Scientist: This site on the ribonuclease VapC from an Acidobacteriota bacterium mixes exposed hydrophobic side chains with acidic and basic loops. A binder has to cover the greasy parts while accommodating the charges beside them. We start from a 70-residue helical minibinder.

The target is MSSDLTDTNILVYAHRADSVWHSKADQALAEAAEGASLWAIPWPCLHEFVAIVTHSRIYKPPTPIYDALIQIKYWLESPTVALLTEGEGFFGIWDDVLRKSAVTGGSVHDARIAVLCIYHGVTKLLSADRDFSRFPQLRTENPLLK

The starting binder is SLREMLRVLFKSDASLEESLKHLKKYMGDKFTEDFAALFEELFMKFMADEDSDDEELEAIIDELEEFKNQ

Structure prediction before any mutation:
């Protein structure tokens, strides 16, 4: 069973109807959610989603904080969504991945998302972020460029 | 130059949508969907990080210029 993990940018574009990527992101999220398999959102990606959609330098008008939280609530009410968090045994995988990928600085955040995928057995990531090439255990797909 | 335009956009009050409009006008046919997607990603990352500095900005601009020159 394959599970599709959704990156922050896909969530943002699916939420913002004024994005030129809205239709593609909304379709990608719907296809992941409508399958018989689980789909997944990493917890850190929800945190990032809120920071982006409420940011007045990124969107005008920005999404009010309460509307952003309502959007998250709707996603988490999906019967097939899994919210991915760190847990017992995460450190060992994280330690191994960071050593092998040699990430530094801000790229450590991308490593965290990659480790969450590995920790939960998710092998396919829907992402617009090109930096995931450092993590050969993952297959990434950018649904916005098809 | 594109580098100077990018510095102005990141340092200004321009939103993501406003910045894309300026870049489209400046770049003409070289403003591709792939370039726009990369700019959006890097703009969002930079703006969401309250601790971003000039070194981080220059790295972002380097990445955008490198992509354009491919």
């Amino acid at each position: 069973m394959s599970s599709d993990l959704t990156d922050t940018n896909i969530l943002v574009y699916a939420h913002r109807a004024d994005s030129v990527w809205h239709s593609k992101a909304d379709q990608a999220l719907a296809e992941a959610a409508e399958g018989a398999s689980l789909w997944a959102i990493p917890w850190p990606c929800l945190h990032e989603f809120v920071a982006i959609v409420t940011h007045s330098r990124i969107y005008k008008p920005p999404t009010p904080i309460y509307d952003a939280l309502i959007q998250i609530k709707y996603w988490l009410e999906s019967p097939t969504v899994a919210l991915l968090t760190e847990g017992e045994g995460f450190f060992g995988i994280w330690d191994d991945v960071l050593r092998k990928s040699a990430v530094t600085g801000g790229s450590v955040h991308d490593a965290r998302i990659a480790v969450l995928c590995i920790y939960h057995g998710v092998t396919k990531l829907l992402s617009a972020d090109r930096d995931f090439s450092r993590f050969p255990q993952l297959r990434t797909e950018n649904p916005l460029l098809k | 130059s594109l580098r100077e335009m990018l510095r102005v956009l990141f340092k200004s009050d321009a939103s993501l949508e406003e910045s894309l409009k300026h870049l489209k006008k400046y770049m003409g046919d070289k403003f591709t969907e792939d370039f726009a997607a990369l700019f959006e990603e890097l703009f969002m990352k930079f703006m969401a990080d309250e601790d971003s500095d000039d070194e981080e900005l220059e790295a972002i601009i380097d990445e955008l210029e490198e992509f354009k020159n491919q």

Colleague: The structures here are models, so every effect on binding is a prediction, not a measurement. At the start, the binder's first helix and the following loop hydrogen-bond through their backbone to target Arg57 and Lys60. Its third helix lies across target Tyr13, Trp21, Ile52 and Ile58.

Scientist: What does the first candidate, F43L in that third helix, do?

Colleague: Predicted binding is essentially unchanged, so the starting design remains the current lead. Leucine rests against target Ile58 as phenylalanine does, suggesting that the ring is dispensable. Binder Glu40 trades its hydrogen bonds to target Tyr13 and Trp21 for one to Ser19.

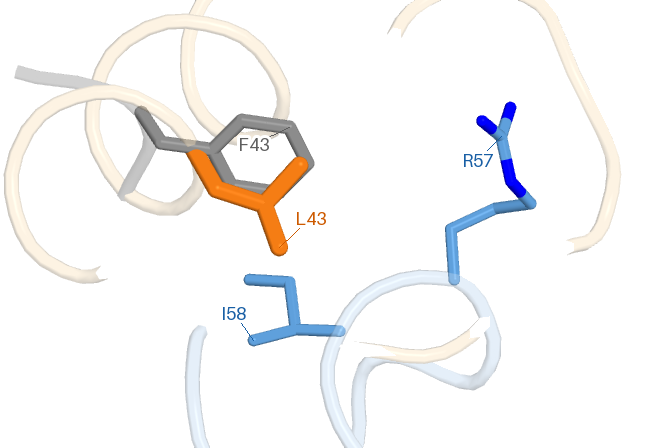
F43L beside target Arg57 and Ile58, with the old side chain gray, the new one orange and target residues blue. Throughout, dashed lines are the polar contacts of just the one model drawn; the text counts only contacts that most of the models share.

Scientist: How about F10D in the first helix with E41R in the third?

Colleague: That candidate ranks worse. In the lead, binder Phe10 grazes target Arg57, and binder Glu41 sits near the like charge of target Asp129. Both swaps look complementary on paper, but the model finds no reliable placement for the binder, so contacts cannot explain the loss.

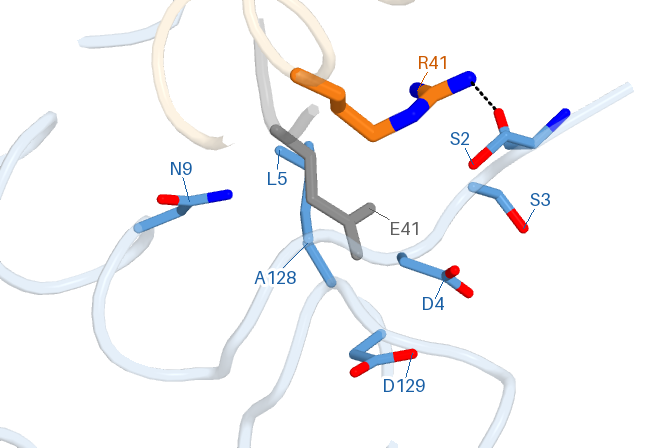
E41R with target Asn9, Ala128 and Asp129.

Scientist: And F43D?

Colleague: The calculation disfavors it, and the binding arrangement again becomes uncertain. Since leucine is tolerated here, the likely problem is putting a carboxylate, which is costly to strip of water, against the hydrocarbon of target Ile58.

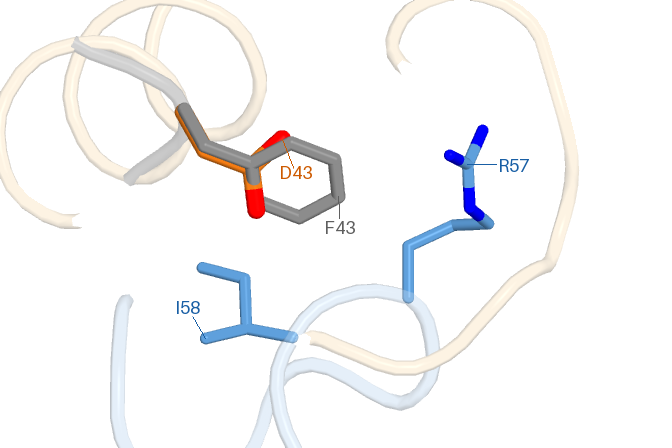
F43D laid onto the earlier design's pose, with target Arg57 and Ile58.

Scientist: What happens with E17N, in the second helix?

Colleague: Predicted binding improves, and this becomes the current lead. Binder Glu17 sits close to target Asp18, acid against acid. Asparagine hydrogen-bonds to both the side chain and backbone of Asp18, so the gain plausibly comes from replacing repulsion with a neutral donor.

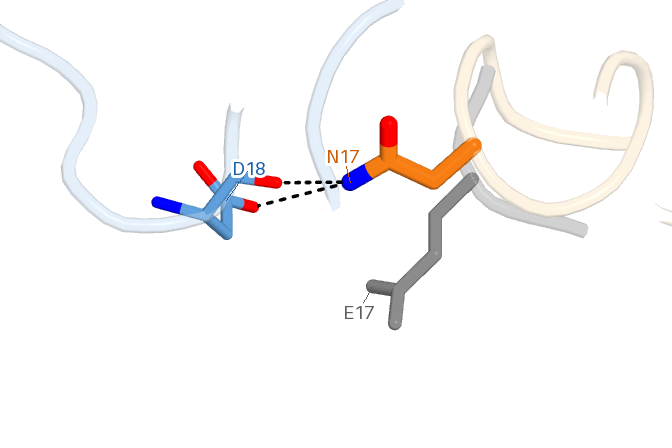
E17N with target Asp18.

Scientist: Now E41N and A48V, both in the third helix?

Colleague: This candidate ranks far better, and both mutations join the lead. Binder Asn41 sheds the charge that faces target Asp129 and hydrogen-bonds to target Asn9. Where binder Ala48 only brushes target Ile52 and His55, the larger valine nestles against Ala51 and Ile52. Less repulsion and fuller packing could both help, but their shares cannot be separated.

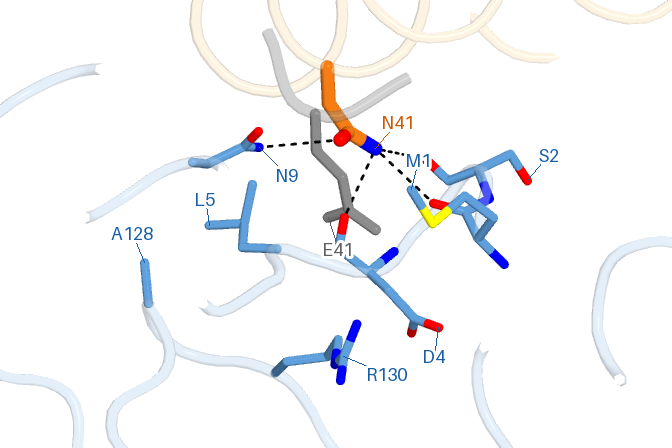
E41N with target Asn9, Ala128 and Arg130.

Scientist: What about reversing a charge in the second helix with K21E?

Colleague: It ranks about the same and is not kept. Neither lysine nor glutamate makes a lasting contact with the target, which probably explains the indifference.

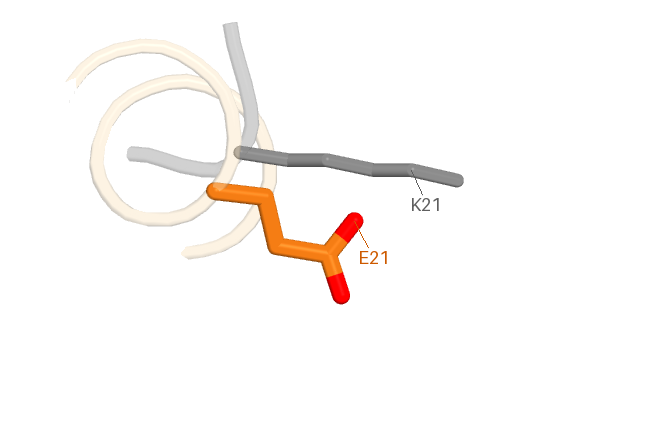
K21E, with no target residue near enough to draw.

Scientist: Take A14P, in the loop after the first helix, with M44L in the third helix.

Colleague: That is expected to be a much weaker binder. Binder Ala14's backbone hydrogen bond to target Arg57 disappears with proline, which restricts the backbone and has no amide hydrogen. Binder Met44 spans target Tyr13, Ile52 and Ile58, while the shorter, branched leucine reaches only the isoleucines. Binder Asn17 also loses its bond to the target Asp18 side chain. Either mutation could be responsible.

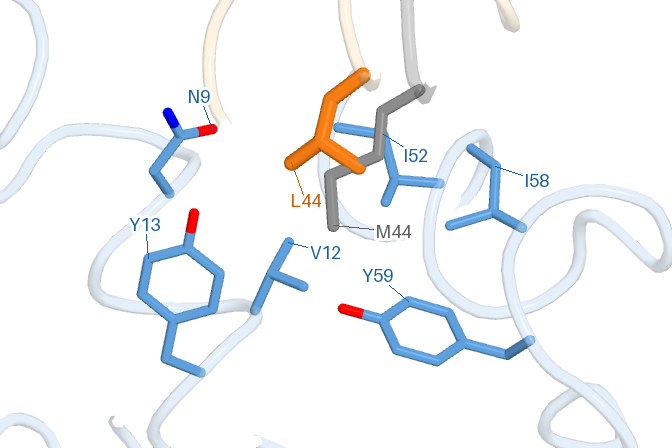
M44L among target Tyr13, Ile52 and Ile58.

Scientist: And L16P in the second helix with E63R in the fourth?

Colleague: Predicted binding is greatly reduced. Binder Leu16 forms a backbone-to-backbone hydrogen bond with target Ile58 and leans on Ile58 and Tyr59. Proline keeps only the Ile58 packing, and binder Leu9 and Asn17 lose hydrogen bonds too. Binder position 63 has no persistent target contact either way, so proline is the likelier cause, though it is not isolated.

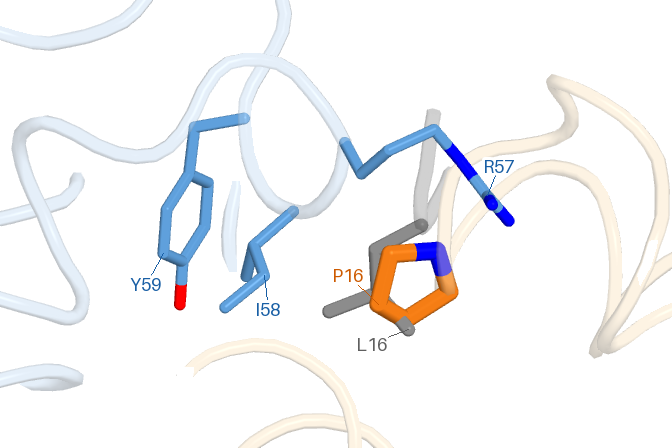
L16P with target Arg57, Ile58 and Tyr59.

Scientist: How does L9I, in the first helix, fare with L16E?

Colleague: The calculation strongly disfavors the pair. Binder Ile9 lacks leucine's backbone hydrogen bond to target Arg57. Binder Glu16 keeps the backbone bond to target Ile58 but gives up the packing against Ile58 and Tyr59, and binder Asn17 again loses its bond to the target Asp18 side chain. Charge probably suits this hydrophobic spot poorly, although L9I may contribute.

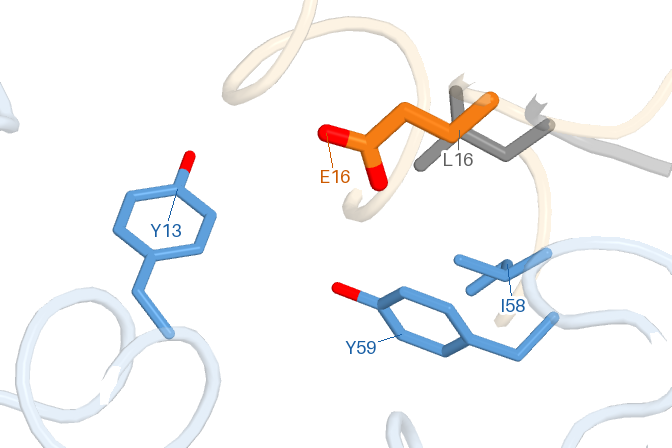
L16E with target Tyr13, Ile58 and Tyr59.

Scientist: What does D34E do in the third helix?

Colleague: Predicted binding hardly moves, and the lead stands. Binder Asp34 has no stable partner on the target, and the longer glutamate only skims target Leu145.

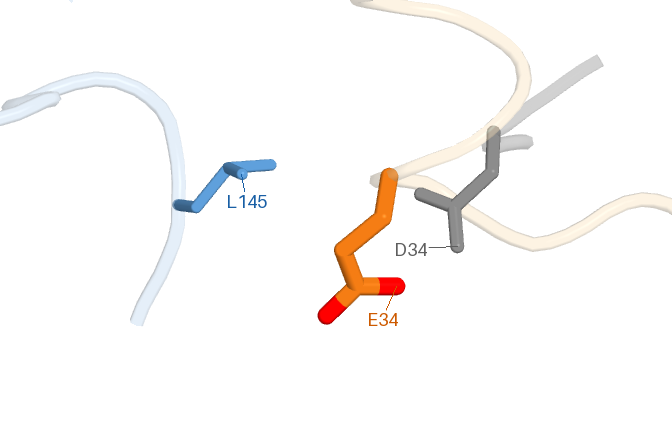
D34E near target Leu145.

Scientist: Further along that helix, E40A?

Colleague: It is favored by the calculation and becomes the current lead. Binder Glu40's hydrogen bond to target Tyr13 goes, but alanine sits against target Trp21. Binder Leu20 and Ala36 now meet that ring too, and binder Glu33 hydrogen-bonds to it. A small side chain seems to let its neighbors close around the tryptophan, outweighing the lost bond.

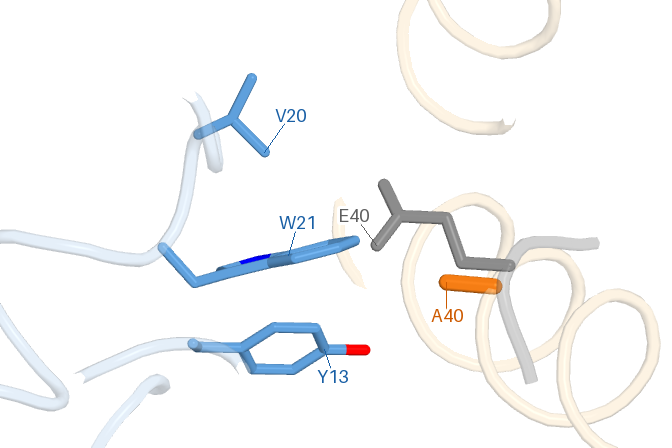
E40A with target Tyr13, Val20 and Trp21.

Scientist: Next, F10L with S12Q in the adjoining loop?

Colleague: The pair ranks worse. In the current lead, binder Phe10 and Ser12 both hydrogen-bond to target Arg57 through their backbone. Gln12 keeps its bond, but Leu10 does not. Binder Glu18 also loses its salt bridge to target Lys60, and new salt bridges elsewhere evidently fail to compensate. Neither mutation can be singled out.

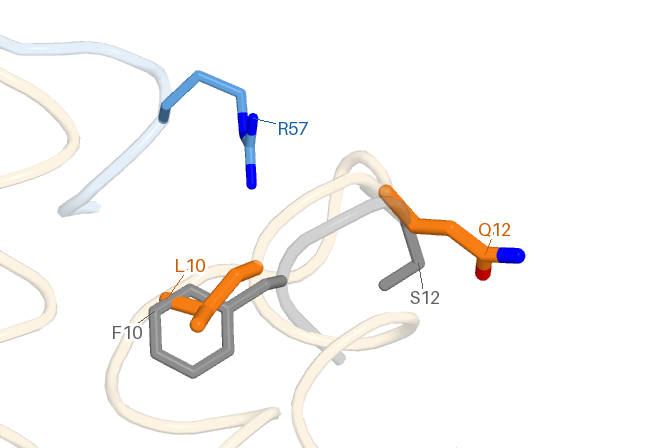
S12Q and F10L beside target Arg57.

Scientist: What about D34E on this lead?

Colleague: Predicted binding is effectively unchanged here too, so aspartate stays. Both acids make only glancing contact with target Leu145. Binder Lys45 gains a salt bridge to target Asp110, while binder Glu63 approaches the like charge of target Asp131, with no evident net benefit.

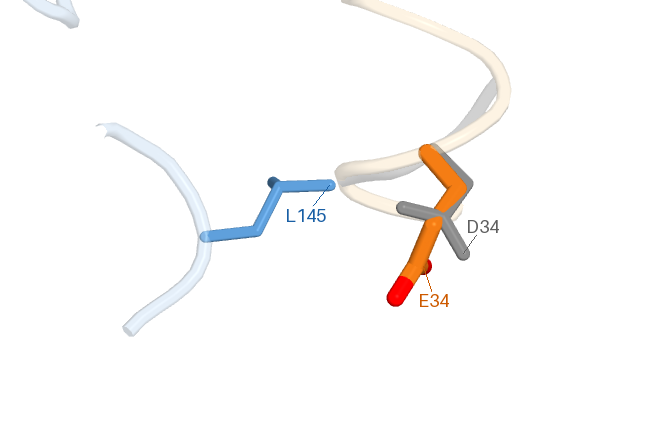
D34E beside target Leu145.

Scientist: And F10D with its neighbor K11I?

Colleague: This is expected to be a weaker binder. Binder Asp10 forms no salt bridge with target Arg57, and the backbone bonds from binder positions 9 and 10 to that arginine disappear. Ile11 loses lysine's faint touch on it. Arg57 seems to depend on backbone positioning more than on a nearby opposite charge, though either mutation could disturb that positioning.

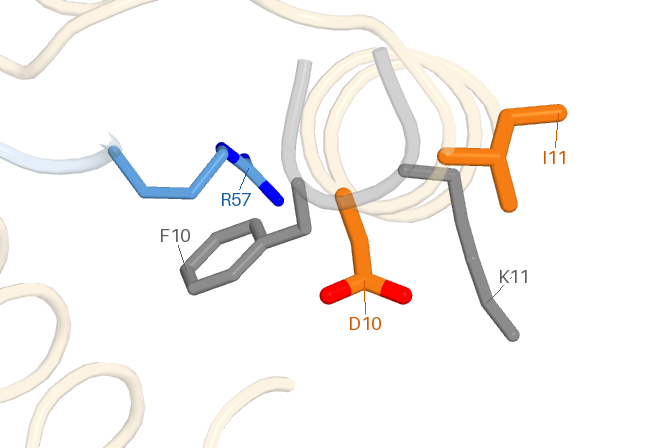
F10D and K11I with target Arg57.

Scientist: How does L16A combine with A40L?

Colleague: Predicted binding is reduced. Binder Ala16 retains both the backbone bond and contact with target Ile58. Binder Leu40 reaches target Tyr13 as well as Trp21, but binder Leu20 and Glu33 lose their hold on Trp21. Extra bulk may crowd those neighbors away, although shrinking Leu16 could also cost something.

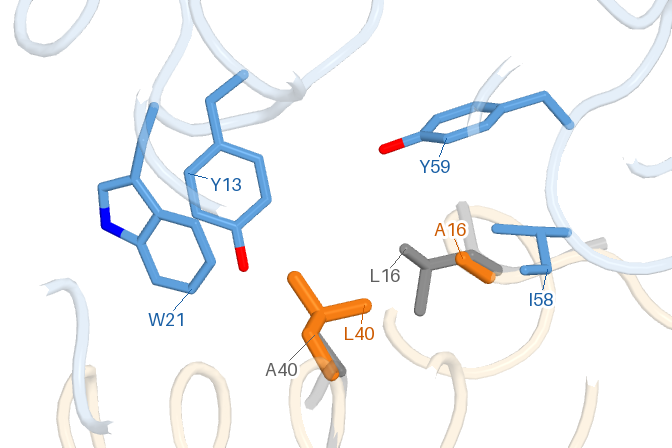
L16A and A40L with target Tyr13, Trp21, Ile58 and Tyr59.

Scientist: What of Y26E in the second helix?

Colleague: It ranks roughly level with the lead and is left out. Neither side chain engages the target consistently, so even exchanging a ring for a charge seems to matter little.

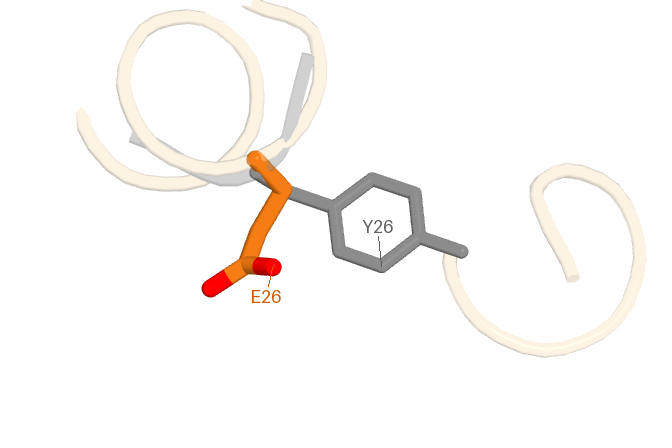
Y26E, with no target residue close enough to show.

Scientist: And A40E together with N41W?

Colleague: The calculation disfavors it. Binder Glu40 hydrogen-bonds to target Tyr13 and Trp21, but binder Leu20 and Ala36 leave Trp21, and Glu33 loses its bond to it. Binder Trp41 replaces the hydrogen bond to target Asn9 with one to Asp129, and lies against Thr8, Asn9 and Asp129. Reversing the favorable E40A could explain the loss, leaving the new tryptophan's own effect uncertain.

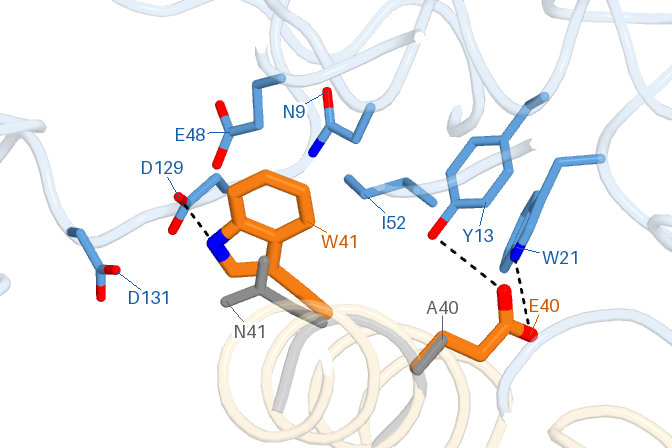
N41W and A40E with target Asn9, Tyr13, Trp21 and Asp129.

Scientist: Which design comes out best overall?

Colleague: The one carrying E17N, E40A, E41N and A48V. It ranks far better than the start, and its interface is modeled with confidence.

Its sequence is SLREMLRVLFKSDASLNESLKHLKKYMGDKFTEDFAALFANLFMKFMVDEDSDDEELEAIIDELEEFKNQ

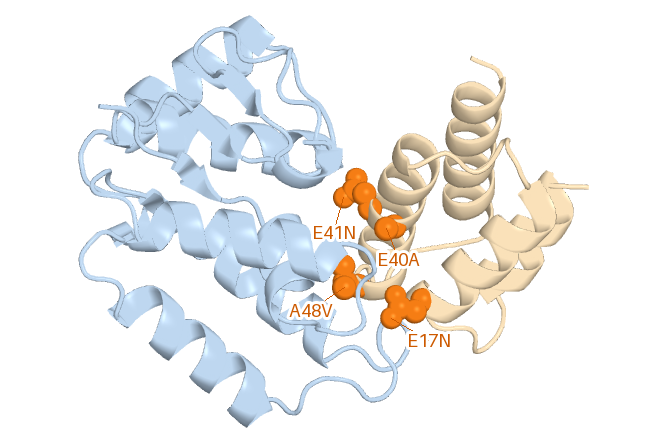
The final complex, with the target pale blue, the binder pale orange and side chains that differ from the start as orange spheres.

Scientist: So what does this target want from a binder?

Colleague: The predictions favor a hydrophobic center: binder Leu16, Phe43, Met44 and Met47 around target Ile58, with Val48 against target Ala51 and Ile52. Leucine also serves at binder position 43, whereas aspartate is disfavored. At position 40, small alanine is preferred, apparently letting binder Leu20, Glu33 and Ala36 gather around target Trp21.

At the acidic edges, the predictions favor neutral amides over glutamate: binder Asn17 facing target Asp18, and binder Asn41 bonding to target Asn9 near Asp129, though Asn41's gain is shared with Val48. They also favor preserving the backbone hydrogen bonds from binder Leu9, Phe10 and the following loop to target Arg57 and Lys60, and from binder Leu16 to target Ile58. Binder positions 21, 26 and 34 tolerate the changes tried. The things to avoid appear to be charge against the hydrophobic center, acid facing acid, bulk at binder position 40, and proline at binder positions 14 and 16, with the evidence on proline coming only from paired mutations.